# Comparing minibinder variants against lipoyl synthase

The target is lipoyl synthase from Pseudomonadota.

Target sequence: MVADLLQKFKQMMPHIPTKSGLMLGLGETDEEVIEVMKRMREHDIDMLTLGQYLQPSRSHLPVQRFVHPDTFAWFAEEGYKMGFKNVASGPLVRSSYHADEQAKLVKAELMSS

Starting binder sequence: MPEEIELALLSDLEFEAGSPAAIEAGARLLRSLNDPYIERRGWDDNVEVRVERLRGDVHRARLYATQRRPLN

This is the structural model for those sequences.
Amino acid sequence: MVADLLQKFKQMMPHIPTKSGLMLGLGETDEEVIEVMKRMREHDIDMLTLGQYLQPSRSHLPVQRFVHPDTFAWFAEEGYKMGFKNVASGPLVRSSYHADEQAKLVKAELMSS
Amino acid sequence: MPEEIELALLSDLEFEAGSPAAIEAGARLLRSLNDPYIERRGWDDNVEVRVERLRGDVHRARLYATQRRPLN
Repeated sequence: MVADLLQKFKQMMPHIPTKSGLMLGLGETDEEVIEVMKRMREHDIDMLTLGQYLQPSRSHLPVQRFVHPDTFAWFAEEGYKMGFKNVASGPLVRSSYHADEQAKLVKAELMSS
Repeated sequence: MPEEIELALLSDLEFEAGSPAAIEAGARLLRSLNDPYIERRGWDDNVEVRVERLRGDVHRARLYATQRRPLN
């Protein structure tokens, strides 16, 4: 009853899309990244960011790998095949907690459809 | 002095939640999305989810790796 209404309410807030991101290079494998992306789609997450973890200082966890730009591009291709509406995937893509620039692009696409 | 490792942001999730229970559900969702990574690293007790409210009912959960261990 109430749970059904809350689920529909969550799905009916089209101006605030559900978004998730991953920072890569902390020891995950490409296969693990793909698996997480599939889980995101199973939960109706439409916006994905994939970025390279860069160590801000020696006090932070070290980078375990630097993901090749071609691999980021492949993740984007796989993401669109899975049904993501927008995928920002690249070594310089940042996980921004304001996310204003990415939200503008997805909002424009959603409004134009 | 032992070296202290700061928290590393692994993943995040933006979501809408209109109640404390829905906020907790969003946090649990973010963790469960990353279970394949966490389980394979044996990090079940070495991750932390922090949630902040952005505006209205919009929240952001962030998953951090918490490998903060002194080198002792």

Every structure and binding outcome here is computed rather than measured.

## 1. Y37I and R41Q

With the swaps Y37I and R41Q in its first helix, the design is a better predicted binder. It becomes the template, the best design so far, on which the next swaps are made.

Binder Tyr37 lies against the target's acidic Glu28 and Glu32. Ile37 still touches Glu28 but also meets target Leu22 and Val36, natural partners for a branched hydrocarbon. Binder Gln41 gives up arginine's salt bridge to target Glu32 while keeping the hydrogen bond to the Gly27 backbone. Nearby, binder Leu10 and Trp43 gain contacts with target Leu22 and Leu26, respectively. Better hydrophobic packing is a plausible explanation, though neither swap is tested alone.

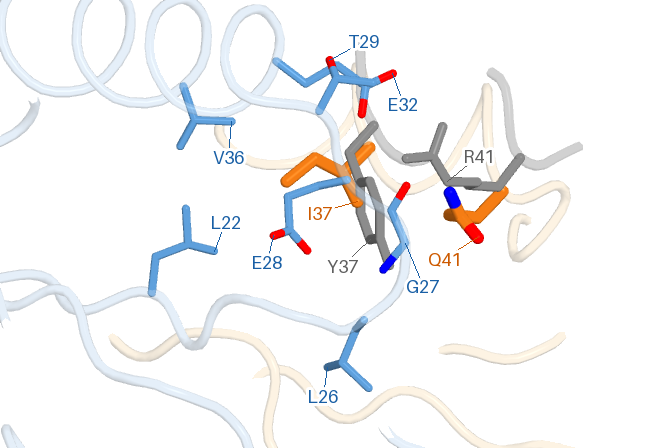
Y37I and R41Q near target Leu22, Gly27, Glu28, Glu32 and Val36, with old side chains in gray, new ones in orange and target residues in blue. Dashes in these pictures mark polar contacts in a single prediction; the discussion ignores those that don't recur across predictions.

## 2. E14Y and E16Q

Placing E14Y and E16Q in the first strand makes the design far less likely to bind, by the model. In the template, binder Glu14 pairs its backbone with target Lys19, while binder Glu16 only grazes target His15 and Ile16. The variant cannot be placed reliably on the target, so its contacts offer no explanation. Both swaps are dropped.

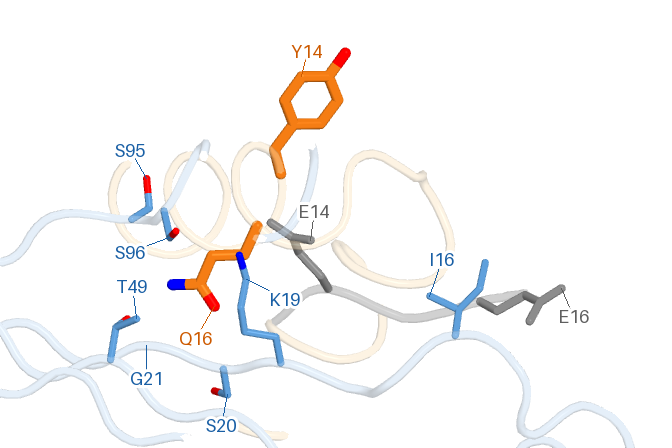
E14Y and E16Q laid onto the template's pose, near target Ile16, Lys19 and Ser20.

## 3. A65V and T66V

The third strand takes A65V and T66V, and the modelled interface improves. Binder Ala65 hardly reaches target Leu61, whereas the larger Val65 rests against it. Position 66 goes from brushing that leucine to having no lasting target contact. Binder Glu6 also gains contact with target Leu61, although binder Trp43 loses it.

The extra nonpolar surface at 65 may help, as may valine's general preference for strands. This design is the new template.

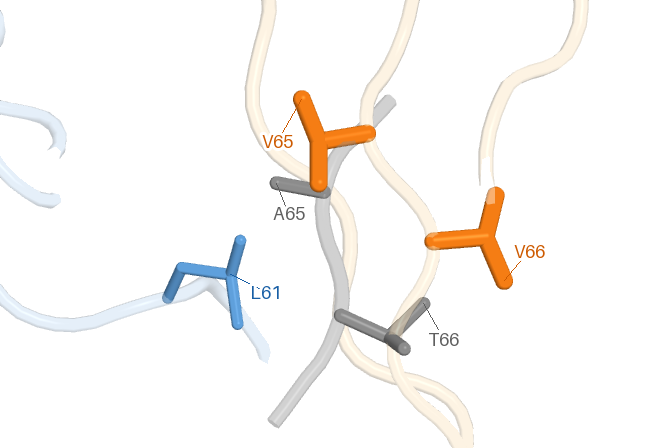
A65V and T66V beside target Leu61.

## 4. E6T and A8T

E6T and A8T, both in the first strand, give a better predicted binder. Binder Glu6 touches target His60 and Leu61, while the shorter Thr6 sits against Ser59 and His60 of the same loop. Binder Thr8 retains alanine's contacts with target Leu26, Tyr53 and Leu61 and adds a hydrogen bond to the Leu61 backbone.

Binder Leu7 and Gln67 also gain hydrogen bonds to this loop, and Trp43 returns to it. Threonine offers both a methyl and a hydroxyl, which probably suits a surface mixing nonpolar side chains with exposed backbone. Both swaps join the template.

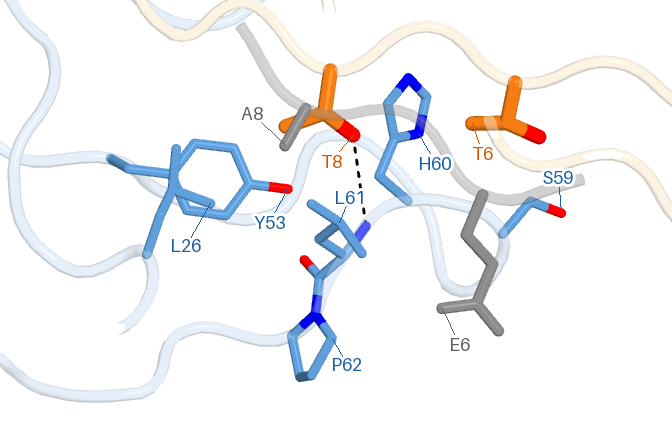
E6T and A8T with target Leu26, Tyr53, Ser59, His60 and Leu61.

## 5. S32L and L33S

After the helix swaps S32L and L33S, predicted binding is about the same. Binder residue 32 bonds to target Arg39 through its backbone, which leucine does just as serine did. Binder Ser33 loses leucine's packing against target Arg39 and Met40 but forms a hydrogen bond to His43. The binder also shifts, bringing its Leu13 against target Thr18 and Ser20. Gains and losses may cancel, and the template stays.

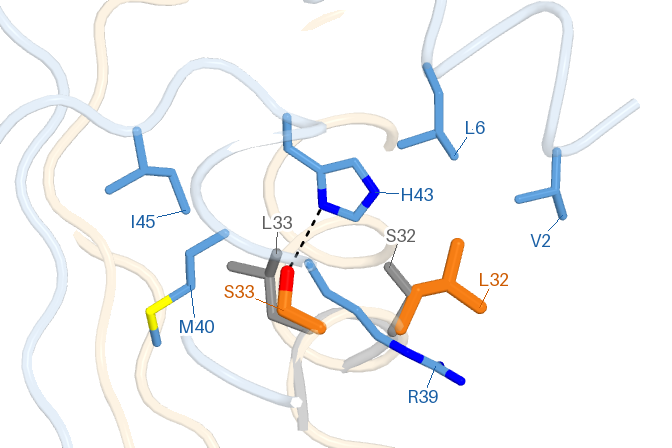
S32L and L33S near target Arg39, Met40 and His43, with the old binder laid onto the new pose.

## 6. L7M and D12L

The design carrying L7M and D12L is about as likely to bind as the template, by the model. Both strand positions work largely through their main chain: binder Met7 still bonds to target His60, and binder Leu12 to target Ser20 and Gly21. Leucine cannot make aspartate's side-chain hydrogen bond to Gly21, but it lies against target Ser20, Gly21 and Ser96, perhaps an even trade. Neither swap is kept.

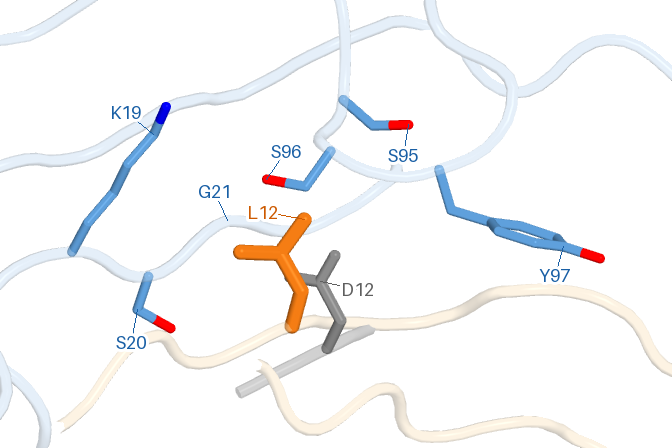
D12L beside target Ser20, Gly21 and Ser96.

## 7. E16L and L54T

Combining E16L with L54T leaves the modelled interface no better or worse. Like the glutamate before it, binder Leu16 touches target Ile16, and it adds backbone pairing with that residue and a contact with target Phe9. Leucine suits these nonpolar neighbors, yet the added contacts bring no clear advantage. Binder position 54, in the second strand, has no persistent target contact in either form. The template is unchanged.

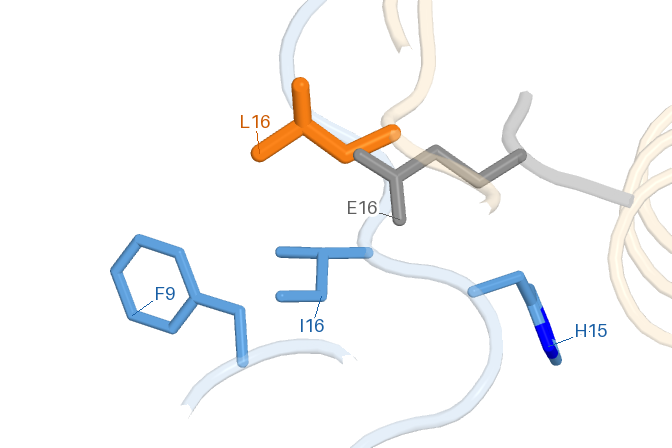
E16L with target Phe9, His15 and Ile16.

## 8. L10M and D12N

L10M and D12N yield a comparable predicted binder and are not carried forward. Binder Met10 loses leucine's contact with target Leu22 but stays paired with the Met23 backbone. Binder Asn12 reproduces aspartate's hydrogen bonds to target Ser20 and Gly21. Since asparagine has nearly the same shape without the charge, a negative charge at 12 appears dispensable.

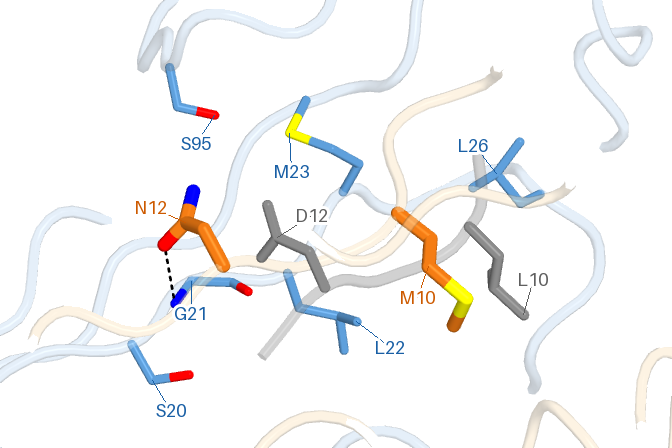
L10M and D12N along target Ser20, Gly21, Leu22 and Met23.

## 9. E16Y and R62K

With E16Y and R62K, predicted binding holds level. Binder Tyr16 exchanges glutamate's packing against target Ile16 for a backbone hydrogen bond to it, and leans on target Thr18. In the binder's third strand, Arg62 only skims target Ser96, whereas Lys62 lies against target Tyr97. A salt bridge also appears between binder Asp57 and target Lys10. The contacts do not explain why these additions bring no gain, and the template stands.

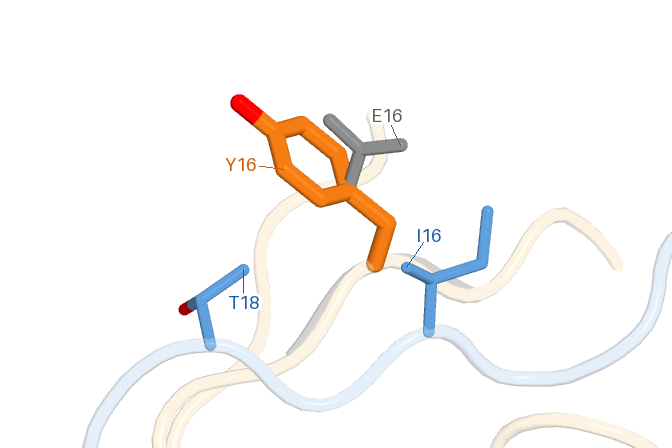
E16Y near target Ile16 and Thr18, with the old binder laid onto the new pose.

## 10. D12T and R62D

Swapping in D12T and R62D makes little difference to the modelled likelihood of binding. Binder Thr12 preserves the hydrogen bonds to target Ser20 and Gly21, again suggesting that backbone placement matters more here than side-chain identity. Binder Asp62 loses arginine's marginal contact with target Ser96. With so little to lose, even a charge reversal seems tolerable. Neither swap is adopted.

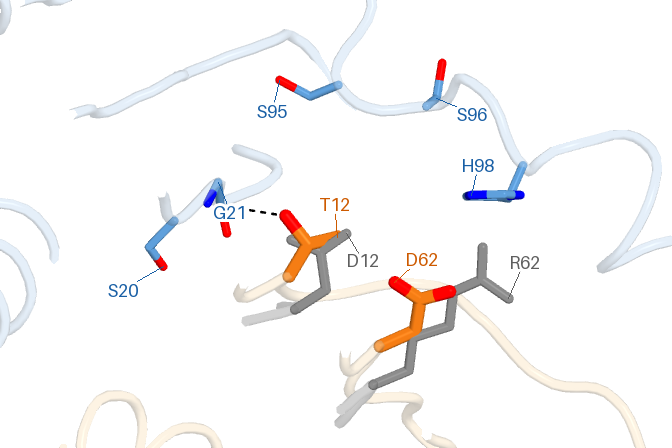
D12T and R62D with target Ser20, Gly21 and Ser96.

## 11. T6E and V65P

When T6E and V65P are introduced, the modelled interface deteriorates. Binder Thr6 sits against target Ser59 and His60, but the restored glutamate makes only glancing contact with that loop. Binder Pro65 still touches target Leu61, as valine does. However, proline lacks a backbone amide hydrogen and fits poorly in most strands, so it may strain the binder's own sheet. Either swap could be responsible, and the template keeps Thr6 and Val65.

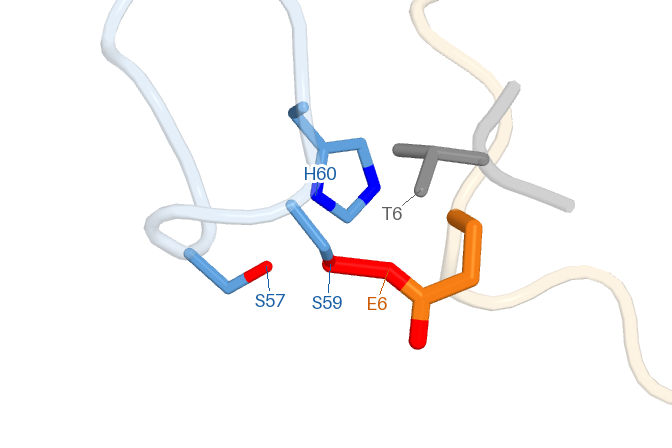
T6E near target Ser57, Ser59 and His60, with the old binder laid onto the new pose.

## 12. Q41N and Q67R

The Q41N and Q67R design is roughly the template's equal as a predicted binder. Binder Asn41, a carbon shorter than glutamine, loses the hydrogen bond to target Gly27. Binder Arg67 bonds to the backbone of target Ser59 and His60 in place of Leu61, while binder Arg69 lets go of Ser59. Contacts with this loop seem to be mostly redistributed, and the swaps are set aside.

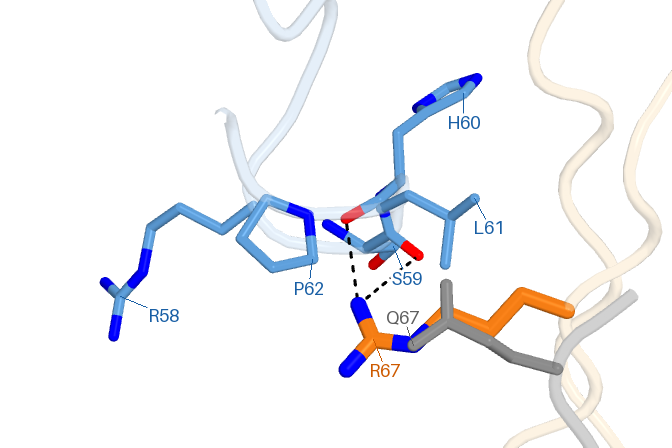
Q67R beside target Ser59, His60 and Leu61.

## 13. T6V and L54F

T6V and L54F leave the design about as likely to bind, by the model. Valine is close to threonine in shape, and binder Val6 rests against the same target residues, Ser59 and His60. This suggests that a compact, branched side chain matters more at 6 than a hydroxyl. Binder Phe54, like the leucine it replaces, finds no regular partner on the target. The template remains as it is.

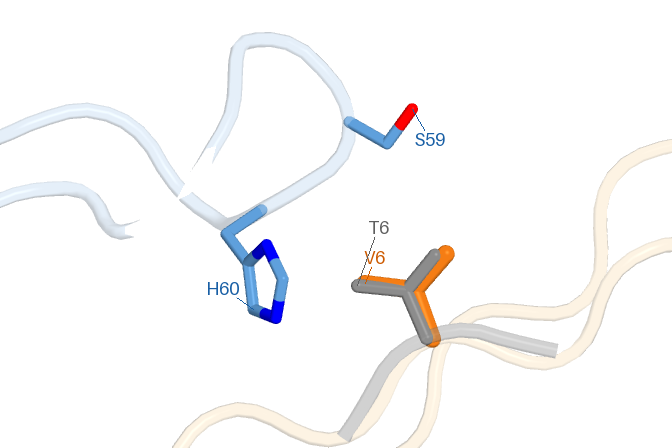
T6V against target Ser59 and His60.

## 14. E14Y and R40H

Pairing E14Y with R40H produces no clear change in predicted binding, and neither is retained. Binder Tyr14 keeps glutamate's backbone pairing and packing with target Lys19. Binder His40 replaces arginine's salt bridge to target Glu32 with a hydrogen bond and loses the bond to target Gly27.

Tyrosine can therefore be accommodated at 14. The large drop in design 2 may reflect E16Q, the combination of swaps or the earlier template.

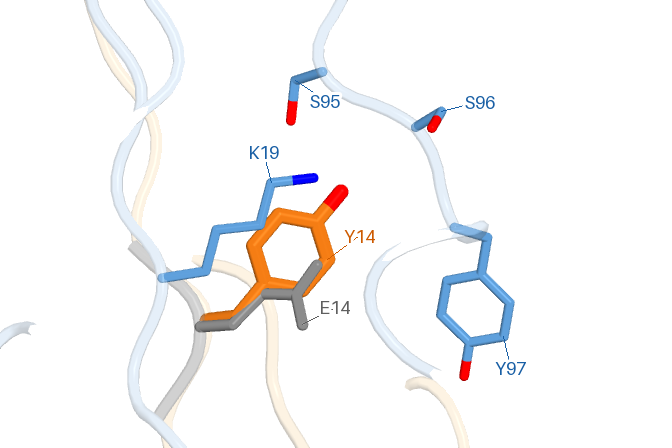
E14Y near target Lys19, Ser95, Ser96 and Tyr97.

## 15. L7T and S11N

With L7T and S11N in the first strand, the modelled interface is about as good as before. Binder Thr7 maintains the backbone hydrogen bond to target His60. Binder Asn11 keeps serine's bond to the target Gly21 backbone and also reaches Ser20 and Leu22. The binder settles differently, however, and its Ile37 leaves target Leu22 and meets Glu32, possibly offsetting the gains. The template carries on unchanged.

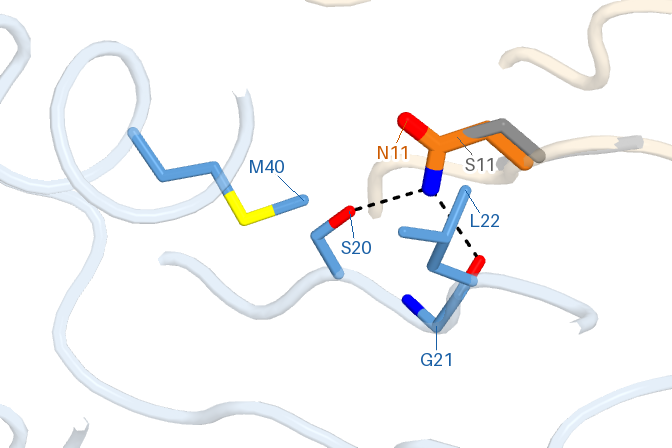
S11N with target Ser20, Gly21 and Leu22.

## 16. E16S and R62Y

E16S and R62Y give a similar predicted binder, so the template is kept. Binder Ser16 pairs its backbone with target Ile16 instead of packing against it, and binder Tyr62 makes fuller contact with target Ser96 than arginine does. Leucine, tyrosine and serine have now each replaced Glu16 without a clear effect, suggesting that this end of the strand is permissive on this template.

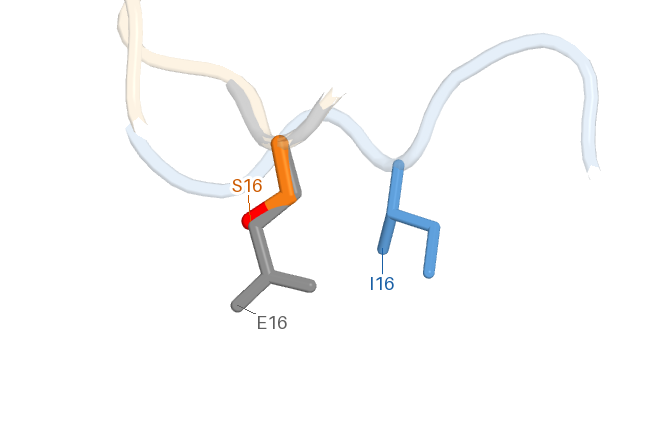
E16S beside target Ile16, with the old binder laid onto the new pose.

## 17. L9H and S11R

The strand swaps L9H and S11R make a poorer predicted binder and are discarded. Binder Leu9 lies against target Met23, which the more polar His9 scarcely reaches. Binder Arg11 loses serine's hydrogen bond to target Gly21, instead touching Leu22 and bonding to the Met23 backbone.

The binder moves, its Leu10 and Ile37 both lose target Leu22, and its Pro36 loses target Glu35. Disrupted hydrophobic packing is a likely cause, though the effects of the two swaps cannot be separated.

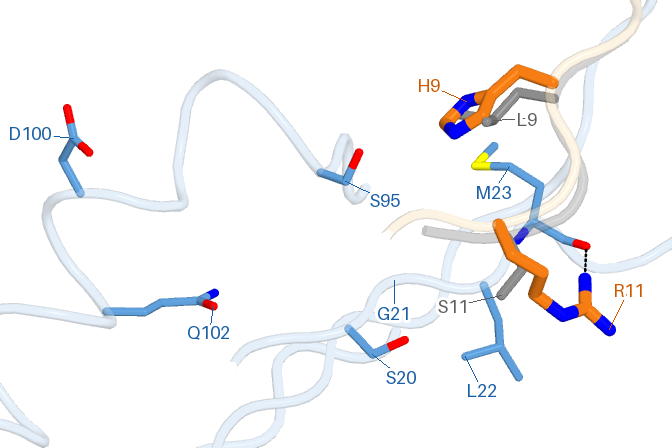
L9H and S11R near target Gly21, Leu22 and Met23.

## The best design and what the target wants

Design 4 is the best overall and a far better predicted binder than the start. It carries E6T, A8T, Y37I, R41Q, A65V and T66V.

Final sequence: MPEEITLTLLSDLEFEAGSPAAIEAGARLLRSLNDPIIERQGWDDNVEVRVERLRGDVHRARLYVVQRRPLN

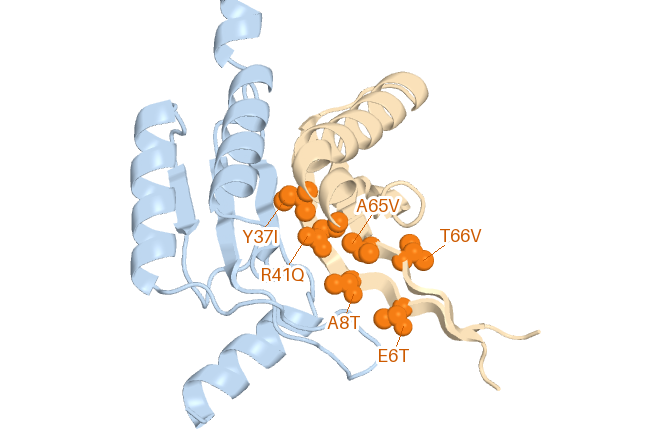
The final complex, with the target in pale blue, the binder in pale orange and side chains that differ from the start as orange spheres.

The predictions favor a binder strand whose residues 10, 12 and 14 pair backbone to backbone with target Met23, Gly21 and Lys19. These binder positions accept varied side chains. Beside them, the favored arrangement is a hydrophobic residue at 9 and a small polar one, serine or asparagine, at 11.

Against the target loop from Ser59 to Leu61, the models prefer compact, branched binder residues: threonine or valine at 6, threonine at 8 and valine at 65, with a hydrogen-bond donor at 67. On the binder helix, they favor an aliphatic residue at 37 for target Leu22 and Val36, with polar residues at 40 and 41 facing target Glu32 and Gly27.

The combinations to avoid, by these predictions, are His9 with Arg11, Glu6 with Pro65, and above all Tyr14 with Gln16. Because every swap comes with a partner, the preferences at individual binder positions remain inferences.